# Interface edits in an antibody Fv designed against a bacterial solute-binding protein

The target was a bacterial solute-binding protein family 5 domain-containing protein.

Target sequence, possibly a single domain: MVRDGLVFKDEDGQVIFNQYSFCELVKHLLVELVGISYEEASQTVERSPLAAPVSNVMGVAVFSHDLPYYWAMFFYYGNGYWWEKGIPAQPEDMDAYEALEKKIMEEFDLKEPFEWE

Starting Fv, numbered sequentially along each chain: VH: EVQLVQSGAEVKKPGSSVKVSCKASGYRFKLSAFHWVRQAPGQGLEWIGEIIPLYSKGNYNQKFKDRATLTVDKSTSTAYMELSSLRSEDTAVYYCAREDPKIRGYKLLAIWGQGTLVTVSS VL: DIQMTQSPSSVSASVGDRVTITCKASQGILKYFAWYQQKPGKSPKLLIYASNKLASGVPSRFSDSGSGTDFTLTISSLQPEDFATYFCQQTNELPFTFGGGTKVEIK

Here is the predicted structure of the unmutated complex.
Amino acid sequence: MVRDGLVFKDEDGQVIFNQYSFCELVKHLLVELVGISYEEASQTVERSPLAAPVSNVMGVAVFSHDLPYYWAMFFYYGNGYWWEKGIPAQPEDMDAYEALEKKIMEEFDLKEPFEWE
Amino acid sequence: EVQLVQSGAEVKKPGSSVKVSCKASGYRFKLSAFHWVRQAPGQGLEWIGEIIPLYSKGNYNQKFKDRATLTVDKSTSTAYMELSSLRSEDTAVYYCAREDPKIRGYKLLAIWGQGTLVTVSS
Amino acid sequence: DIQMTQSPSSVSASVGDRVTITCKASQGILKYFAWYQQKPGKSPKLLIYASNKLASGVPSRFSDSGSGTDFTLTISSLQPEDFATYFCQQTNELPFTFGGGTKVEIK
């Protein structure tokens, strides 16, 4: 049961983790980039650690370190997807990728996954 | 303004170790990796590795994996690079560098320390 | 490791000249690529990346191009302050690797 608006703090500040929005972004990236159904994308994400409870800033930071693209490909194709499956390790066109993220977030009314303070 | 201030120059004998520090000031120390790059006199740039402060986990150029150790002290916002079993060819300026968080996905070295000269001589 | 082969190793040019520096990757790196400028005694400075994305404060006379394996940095009208050594870098995969550098000298 993932939610937006999860707040975690440490001595350096805080983060608002919009976990629902993050998971939905990854699902829709799978739909757009892999071409699978939203249902299959949902099953992939919901079985993954992306949808698991997070308890502290460290757990959030792990997900924020890599692009949502990485997490989408990792959990769908597996570790080492770029050498084992020939899937690009990073987006082939970073500008197009960022535009796609924004389009998905606008279309589905998603929040920024990580709001650092 | 993010700044990286490194420790001073060092003179070392072959076989010894050196530990270079890189103190970060500015916002959000934990989120970006610290990268370490060296430059031998009159030579090009060589990536040693990176450490992500949140994980305290380093990724190393295989060339240095057995001799380099990257660490972070979160309480002082300081990254460290230790290089052991020094040889004369390790004589170089050692730089720390950080990514600009506004430039996602490219892992570019936007912010550099002033460099630390390490001289290894007998 | 991805080898970055940079040429020329040096170039002498006059103020106002067009200078082109090339860099070739040993395998495809898409646009995960950057150029740095280093003046004597100073740290490298990020100039430009990923086909004409200028770093903050970098003049528009600098441009880059390329995708895949062949990349160029162009200075359209060389200025006295452009005397420096220039390095390319790939960030497509670890270890990140740099070209050997190109020293640009003003005649």
């Amino acid at each position: 049961m993932v939610r937006d608006g999860l707040v975690f703090k440490d001595e350096d500040g805080q983060v608002i983790f919009n976990q629902y929005s993050f998971c939905e972004l990854v699902k829709h990236l799978l739909v757009e980039l892999v071409g699978i159904s939203y249902e299959e994308a949902s099953q992939t994400v919901e079985r993954s650690p992306l949808a698991a409870p997070v308890s502290n800033v460290m757990g959030v930071a792990v997900f924020s370190h890599d692009l949502p693209y990485y997490w989408a490909m990792f959990f769908y194709y597996g570790n080492g997807y770029w050498w084992e499956k020939g899937i690009p390790a990073q987006p082939e066109d970073m500008d197009a990728y960022e535009a796609l993220e924004k389009k998905i977030m606008e279309e589905f009314d998603l929040k920024e996954p990580f709001e650092w303070e | 303004e993010v700044q990286l201030v490194q420790s001073g120059a060092e003179v070392k004998k072959p076989g010894s170790s050196v530990k270079v520090s890189c103190k970060a000031s500015g916002y959000r120390f934990k989120l970006s990796a610290f990268h370490w790059v060296r430059q031998a006199p009159g030579q090009g740039l060589e990536w040693i590795g990176e450490i992500i402060p949140l994980y305290s986990k380093g990724n190393y150029n295989q060339k240095f994996k057995d001799r380099a150790t990257l660490t972070v002290d979160k309480s002082t916002s300081t990254a460290y690079m230790e290089l052991s079993s020094l040889r004369s060819e390790d004589t170089a300026v050692y730089y720390c560098a950080r990514e600009d968080p506004k430039i996602r996905g490219y892992k570019l070295l936007a912010i550099w320390g002033q460099g630390t000269l390490v001289t290894v001589s007998s | 490791d991805i080898q970055m082969t940079q040429s020329p190793s040096s170039v002498s040019a006059s103020v106002g000249d067009r200078v082109t520096i090339t860099c070739k990757a040993s395998q495809g790196i898409l646009k995960y690529f950057a150029w740095y400028q280093q003046k004597p005694g100073k740290s490298p400075k990020l100039l430009i990346y990923a086909s004409n994305k200028l770093a903050s404060g970098v003049p528009s006379r600098f441009s880059d191009s390329g995708s895949g394996t062949d990349f160029t940095l162009t200075i359209s009208s060389l200025q006295p302050e452009d005397f420096a050594t220039y390095f390319c870098q790939q960030t497509n995969e670890l270890p990140f690797t740099f070209g050997g550098g190109t020293k640009v000298e003003i005649k």

All structures and binding outcomes described here were predicted by computation, and none was measured.

(1) The first variant combined light-chain p.Leu30Phe and p.Tyr32Glu. In the starting design, which served as the template, Leu30 rested against target Glu92, while Tyr32 lay on target Gln90 and hydrogen-bonded to the Pro91 backbone. The variant was a poorer predicted binder and was set aside. It could not be placed confidently on the target, so its contacts were unknown. Replacing an aromatic ring with a carboxylate near target Glu92 may have been unfavourable, but the edits were not separated.

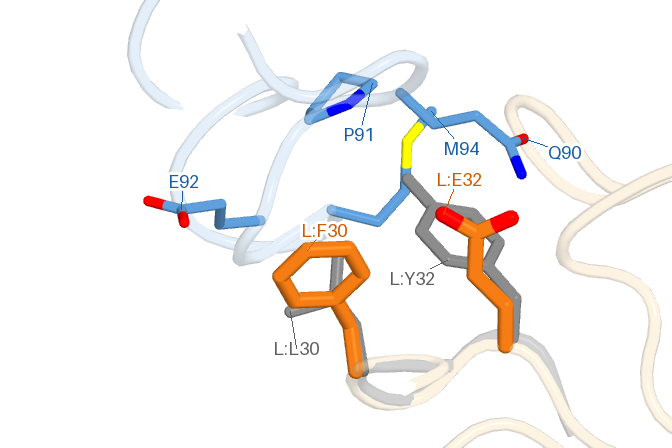
Light-chain p.Leu30Phe and p.Tyr32Glu are overlaid on the template's pose, with old side chains in gray, new ones in orange and target Gln90, Pro91, Glu92 and Met94 in blue. Dashes in these pictures mark polar contacts in a single prediction; the text goes by what most predictions agree on, which may be fewer bonds.

(2) Light-chain p.Phe33Leu altered a CDR-L1 residue with no stable target contact. The edit was predicted to be tolerated but was not retained. Leucine likewise stayed off the target. Elsewhere, heavy-chain Lys107 gained a salt bridge to target Asp66 and heavy-chain Arg104 lost one to target Glu98, changes that may have offset each other.

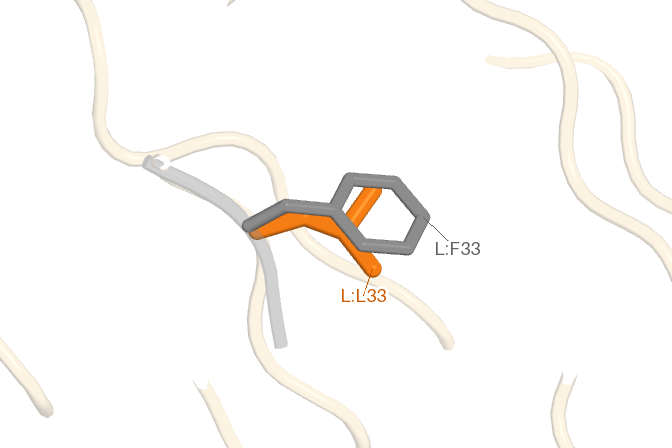
Light-chain p.Phe33Leu is shown, with no target residue near enough to draw.

(3) Heavy-chain p.Leu54Val was paired with light-chain p.Leu30Tyr. The first leucine, in CDR-H2, had touched target Met58 and Ala61, and the second, in CDR-L1, target Glu92. A large predicted gain made this variant the template. Val54 kept both contacts and added target Val62 and His65, while Tyr30 both lay against and hydrogen-bonded to target Glu92. Heavy-chain Lys30 also reached target Met58, and heavy-chain Tyr55 hydrogen-bonded to target Asp66. The shorter valine may have let its loop settle closer to the helical target surface, although this comparison could not divide the credit.

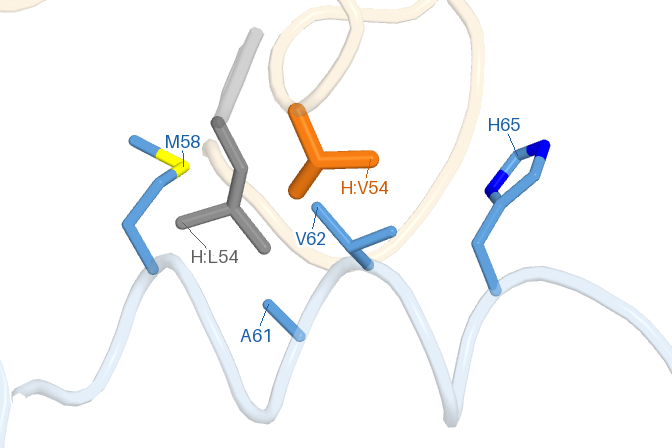
Heavy-chain p.Leu54Val is shown with target Met58, Ala61, Val62 and His65.

(4) Heavy-chain p.Ile52Arg and p.Tyr106His replaced residues in CDR-H2 and CDR-H3 that contacted target His65 and Met94, respectively. The pair came out behind in the prediction and was dropped. Both contacts persisted, and Arg52 formed a salt bridge with target Asp66, but heavy-chain Tyr55 lost its hydrogen bond to that aspartate. Arginine may have displaced an existing partner, or histidine may have suited the nonpolar methionine less well than tyrosine.

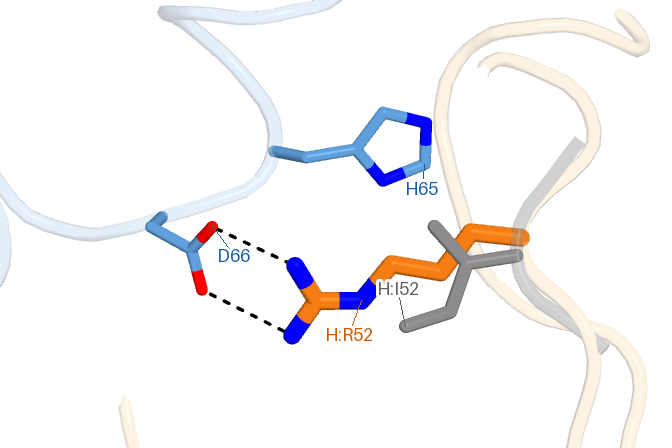
Heavy-chain p.Ile52Arg is shown with target His65 and Asp66.

(5) Light-chain p.Tyr32Trp enlarged a residue that sat against target Gln90 and Pro91 and hydrogen-bonded to the latter's backbone. By the model, this variant was less likely to bind, so tyrosine stayed. Tryptophan preserved those interactions and also reached target Met94, so the contacts did not explain the loss.

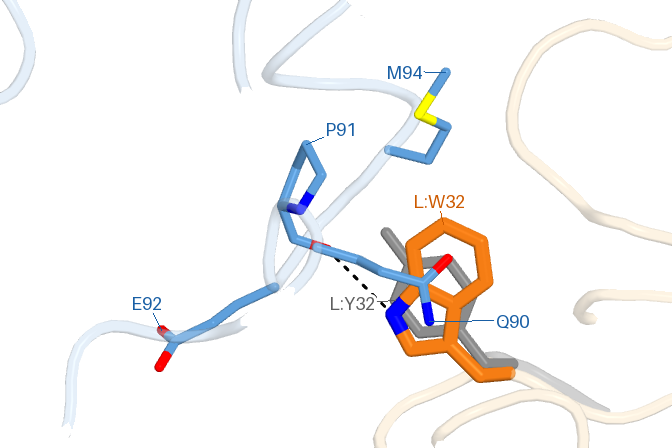
Light-chain p.Tyr32Trp appears beside target Gln90, Pro91, Glu92 and Met94.

(6) Heavy-chain p.Tyr55Lys removed a CDR-H2 tyrosine that leaned on target Val62 and hydrogen-bonded to both its backbone and target Asp66. Predicted binding was essentially unchanged, and the template was kept. Lysine only grazed Asp66, and heavy-chain Val54 lost contact with target His65. A positive charge near this acidic surface may have compensated, or the tyrosine's interactions may have contributed little.

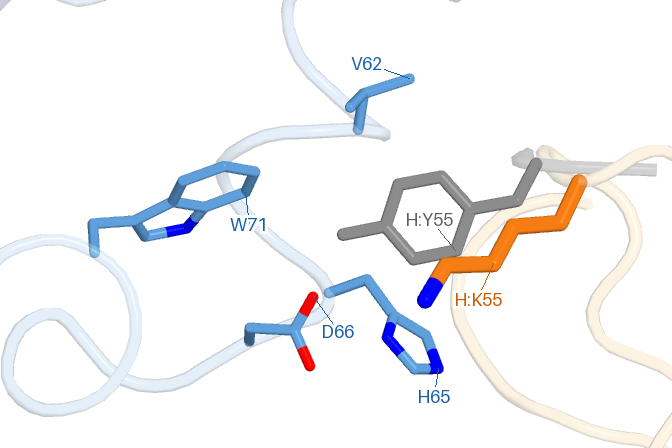
Heavy-chain p.Tyr55Lys is shown with target Val62, His65, Asp66 and Trp71.

(7) Heavy-chain p.Val54Trp and p.Lys107Leu were introduced together. Val54 had contacted target Met58, Ala61, Val62 and His65, whereas Lys107, in CDR-H3, only brushed target Gln90. The result was a large predicted loss, and neither edit was kept. Trp54 retained only Met58 and Ala61, while Leu107 remained marginal. Heavy-chain Lys30 and Lys74 lost contact with target Met58, and heavy-chain Tyr55 lost its bond to target Asp66. The bulky indole may have held this region away from the target, though removing a positive charge could also have mattered.

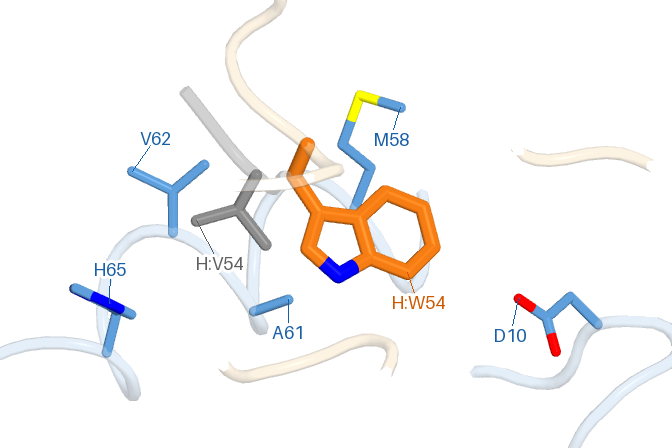
Heavy-chain p.Val54Trp appears with target Asp10, Met58, Ala61, Val62 and His65.

(8) Heavy-chain p.Ala33Asp changed a CDR-H1 residue that scarcely reached target His65. The edit was predicted to be advantageous and entered the template. Aspartate lay against the histidine and hydrogen-bonded to it, and light-chain Asn92 gained a hydrogen bond to target Gln90. The short carboxylate probably gave the imidazole a polar partner that alanine could not supply.

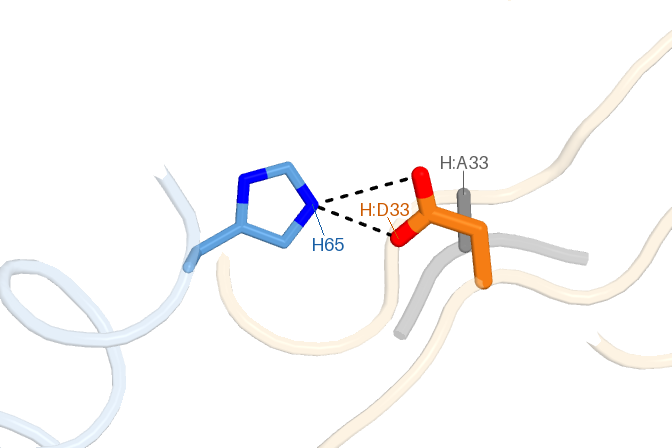
Heavy-chain p.Ala33Asp is shown beside target His65.

(9) Heavy-chain p.Gly105Thr added a side chain in CDR-H3, where glycine had lightly touched target Leu67 and Met94. This produced a poorer predicted binder, which was discarded. Threonine made no lasting target contact, and neighbouring Arg104 lost its salt bridge to target Glu98. Glycine permits backbone conformations that branched residues disfavour, and the loop may have needed one to position the arginine.

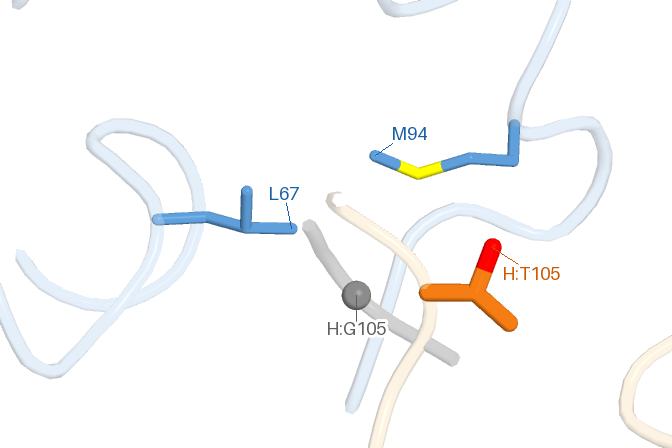
Heavy-chain p.Gly105Thr is shown with target Leu67 and Met94.

(10) Heavy-chain p.Pro53Ala and p.Ser56Asn affected CDR-H2 residues without consistent target contacts. The variant came out about level in the prediction and was not adopted. Neither new residue engaged the target, which probably explained the tolerance. Heavy-chain Leu31 gained contact with target Ala61, while heavy-chain Arg28 lost a hydrogen bond to the backbone of target Asp12.

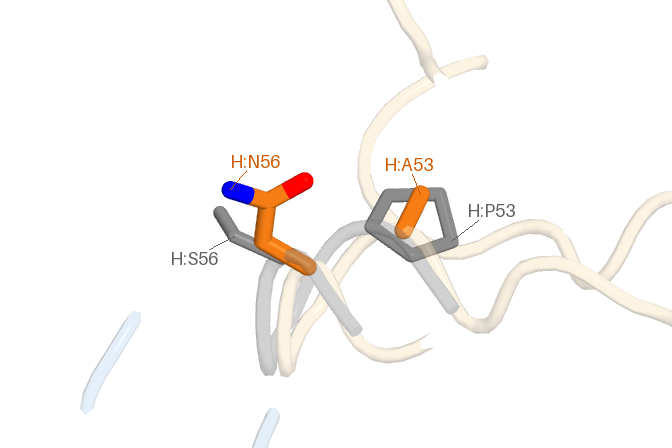
Heavy-chain p.Pro53Ala and p.Ser56Asn are shown, with no target residue near enough to draw.

(11) Heavy-chain p.Leu31Ile accompanied light-chain p.Lys53Leu. Leu31, in CDR-H1, had rested on target Trp116, and Lys53, in CDR-L2, had formed a salt bridge with target Asp95. The combination was predicted to be damaging and was left out. Ile31 kept Trp116 and added target Ala61, but Leu53 found no stable partner, and heavy-chain Lys30 lost contact with target Met58. The missing salt bridge was a plausible cause, although neither edit was tested alone.

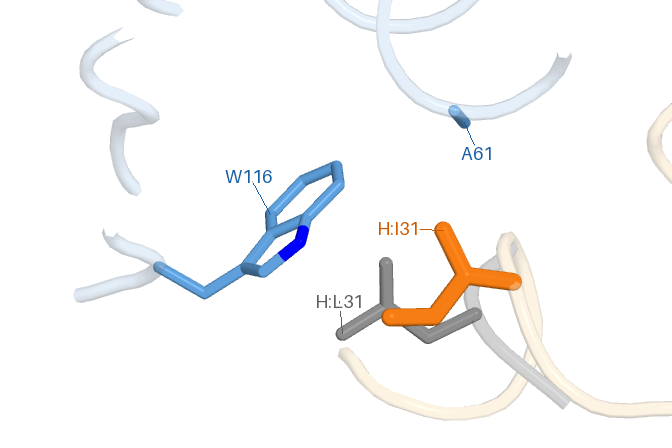
Heavy-chain p.Leu31Ile appears with target Ala61 and Trp116.

(12) Heavy-chain p.Lys30Ile replaced a CDR-H1 lysine that touched target Met58 and formed salt bridges with target Asp10, Glu11 and Asp12. The variant came out ahead in the prediction and became the template. Isoleucine gave up the salt bridges and nestled against target Met58 and Ala61, while heavy-chain Arg28 moved its hydrogen bond from the backbone of target Asp12 to that of Gly13. Nonpolar packing was perhaps worth more here than ion pairs, which must compete with water.

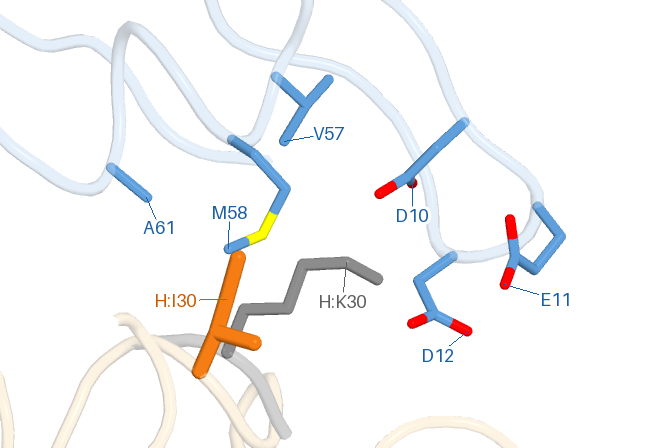
Heavy-chain p.Lys30Ile is shown with target Asp10, Glu11, Asp12, Val57, Met58 and Ala61.

(13) Heavy-chain p.Val54Trp was then tested alone, in a template where valine contacted target Ala61, Val62 and His65. A predicted loss followed, and valine was retained. Tryptophan kept these contacts and, like heavy-chain Lys74, reached target Met58. However, heavy-chain Ile30 lost target Met58, and heavy-chain Tyr55 lost target Val62 and His65. The large ring seemed to fit at its neighbours' expense.

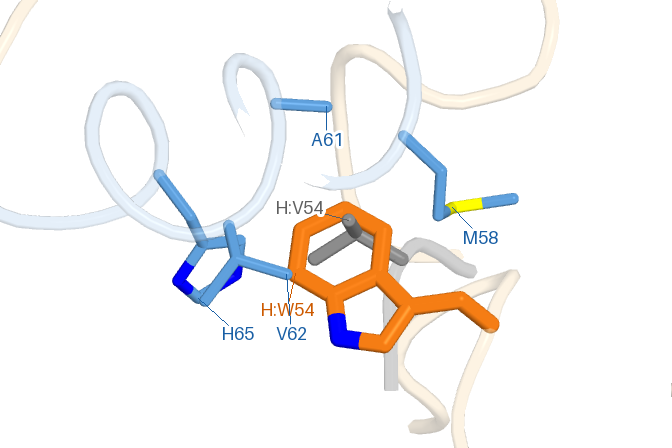
Heavy-chain p.Val54Trp is shown with target Met58, Ala61, Val62 and His65.

(14) Light-chain p.Tyr30Gly removed the side chain that lay against target Glu92 and hydrogen-bonded to it. The edit was predicted to be tolerated, and the template stood. Glycine made no persistent contact, and light-chain Tyr32 no longer rested on target Pro91. The Glu92 interaction therefore appeared dispensable, suggesting indirectly that heavy-chain Val54 had mattered more in variant 3.

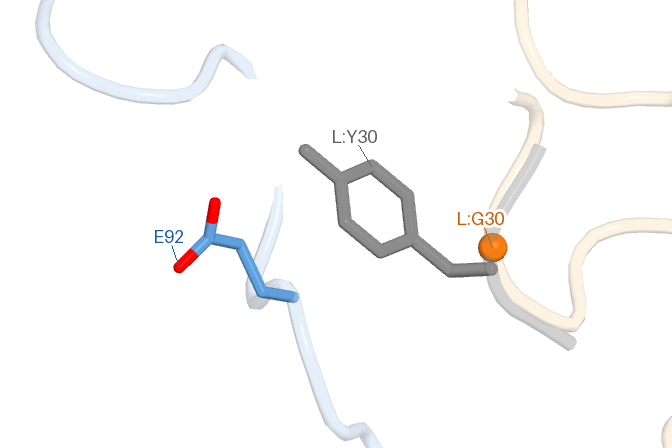
Light-chain p.Tyr30Gly appears beside target Glu92.

The best design overall was variant 12, carrying heavy-chain p.Lys30Ile, p.Ala33Asp and p.Leu54Val with light-chain p.Leu30Tyr. It was a far better predicted binder than the starting design, and its interface was modelled with confidence.

Final sequence: VH: EVQLVQSGAEVKKPGSSVKVSCKASGYRFILSDFHWVRQAPGQGLEWIGEIIPVYSKGNYNQKFKDRATLTVDKSTSTAYMELSSLRSEDTAVYYCAREDPKIRGYKLLAIWGQGTLVTVSS VL: DIQMTQSPSSVSASVGDRVTITCKASQGIYKYFAWYQQKPGKSPKLLIYASNKLASGVPSRFSDSGSGTDFTLTISSLQPEDFATYFCQQTNELPFTFGGGTKVEIK

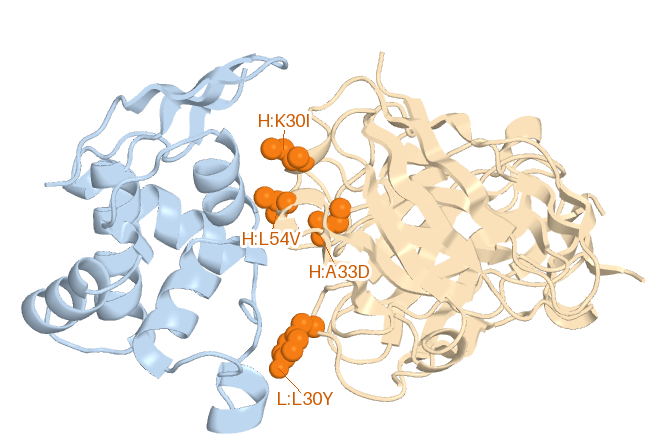
The whole final complex is shown with the target in pale blue, the binder in pale orange and side chains differing from the start as orange spheres.

Against this target, the predictions favoured compact nonpolar side chains on the helical patch around Met58, Ala61 and Val62, namely heavy-chain Ile30 and Val54, together with heavy-chain Asp33 as a hydrogen-bonding partner for target His65. They also favoured keeping light-chain Tyr32 against target Gln90 and Pro91, and heavy-chain Gly105 beside Arg104, which paired with target Glu98 and Glu101. Support for retaining heavy-chain Leu31, Ile52 and Tyr106, which covered target Trp116, His65 and Met94, and light-chain Lys53 opposite target Asp95, came only from combined edits. Light-chain positions 30 and 33 and heavy-chain positions 53, 55 and 56 accepted substitution. The predictions argued against tryptophan at heavy-chain 54 or light-chain 32 and threonine at heavy-chain 105, and additional contacts alone did not ensure a better predicted binder.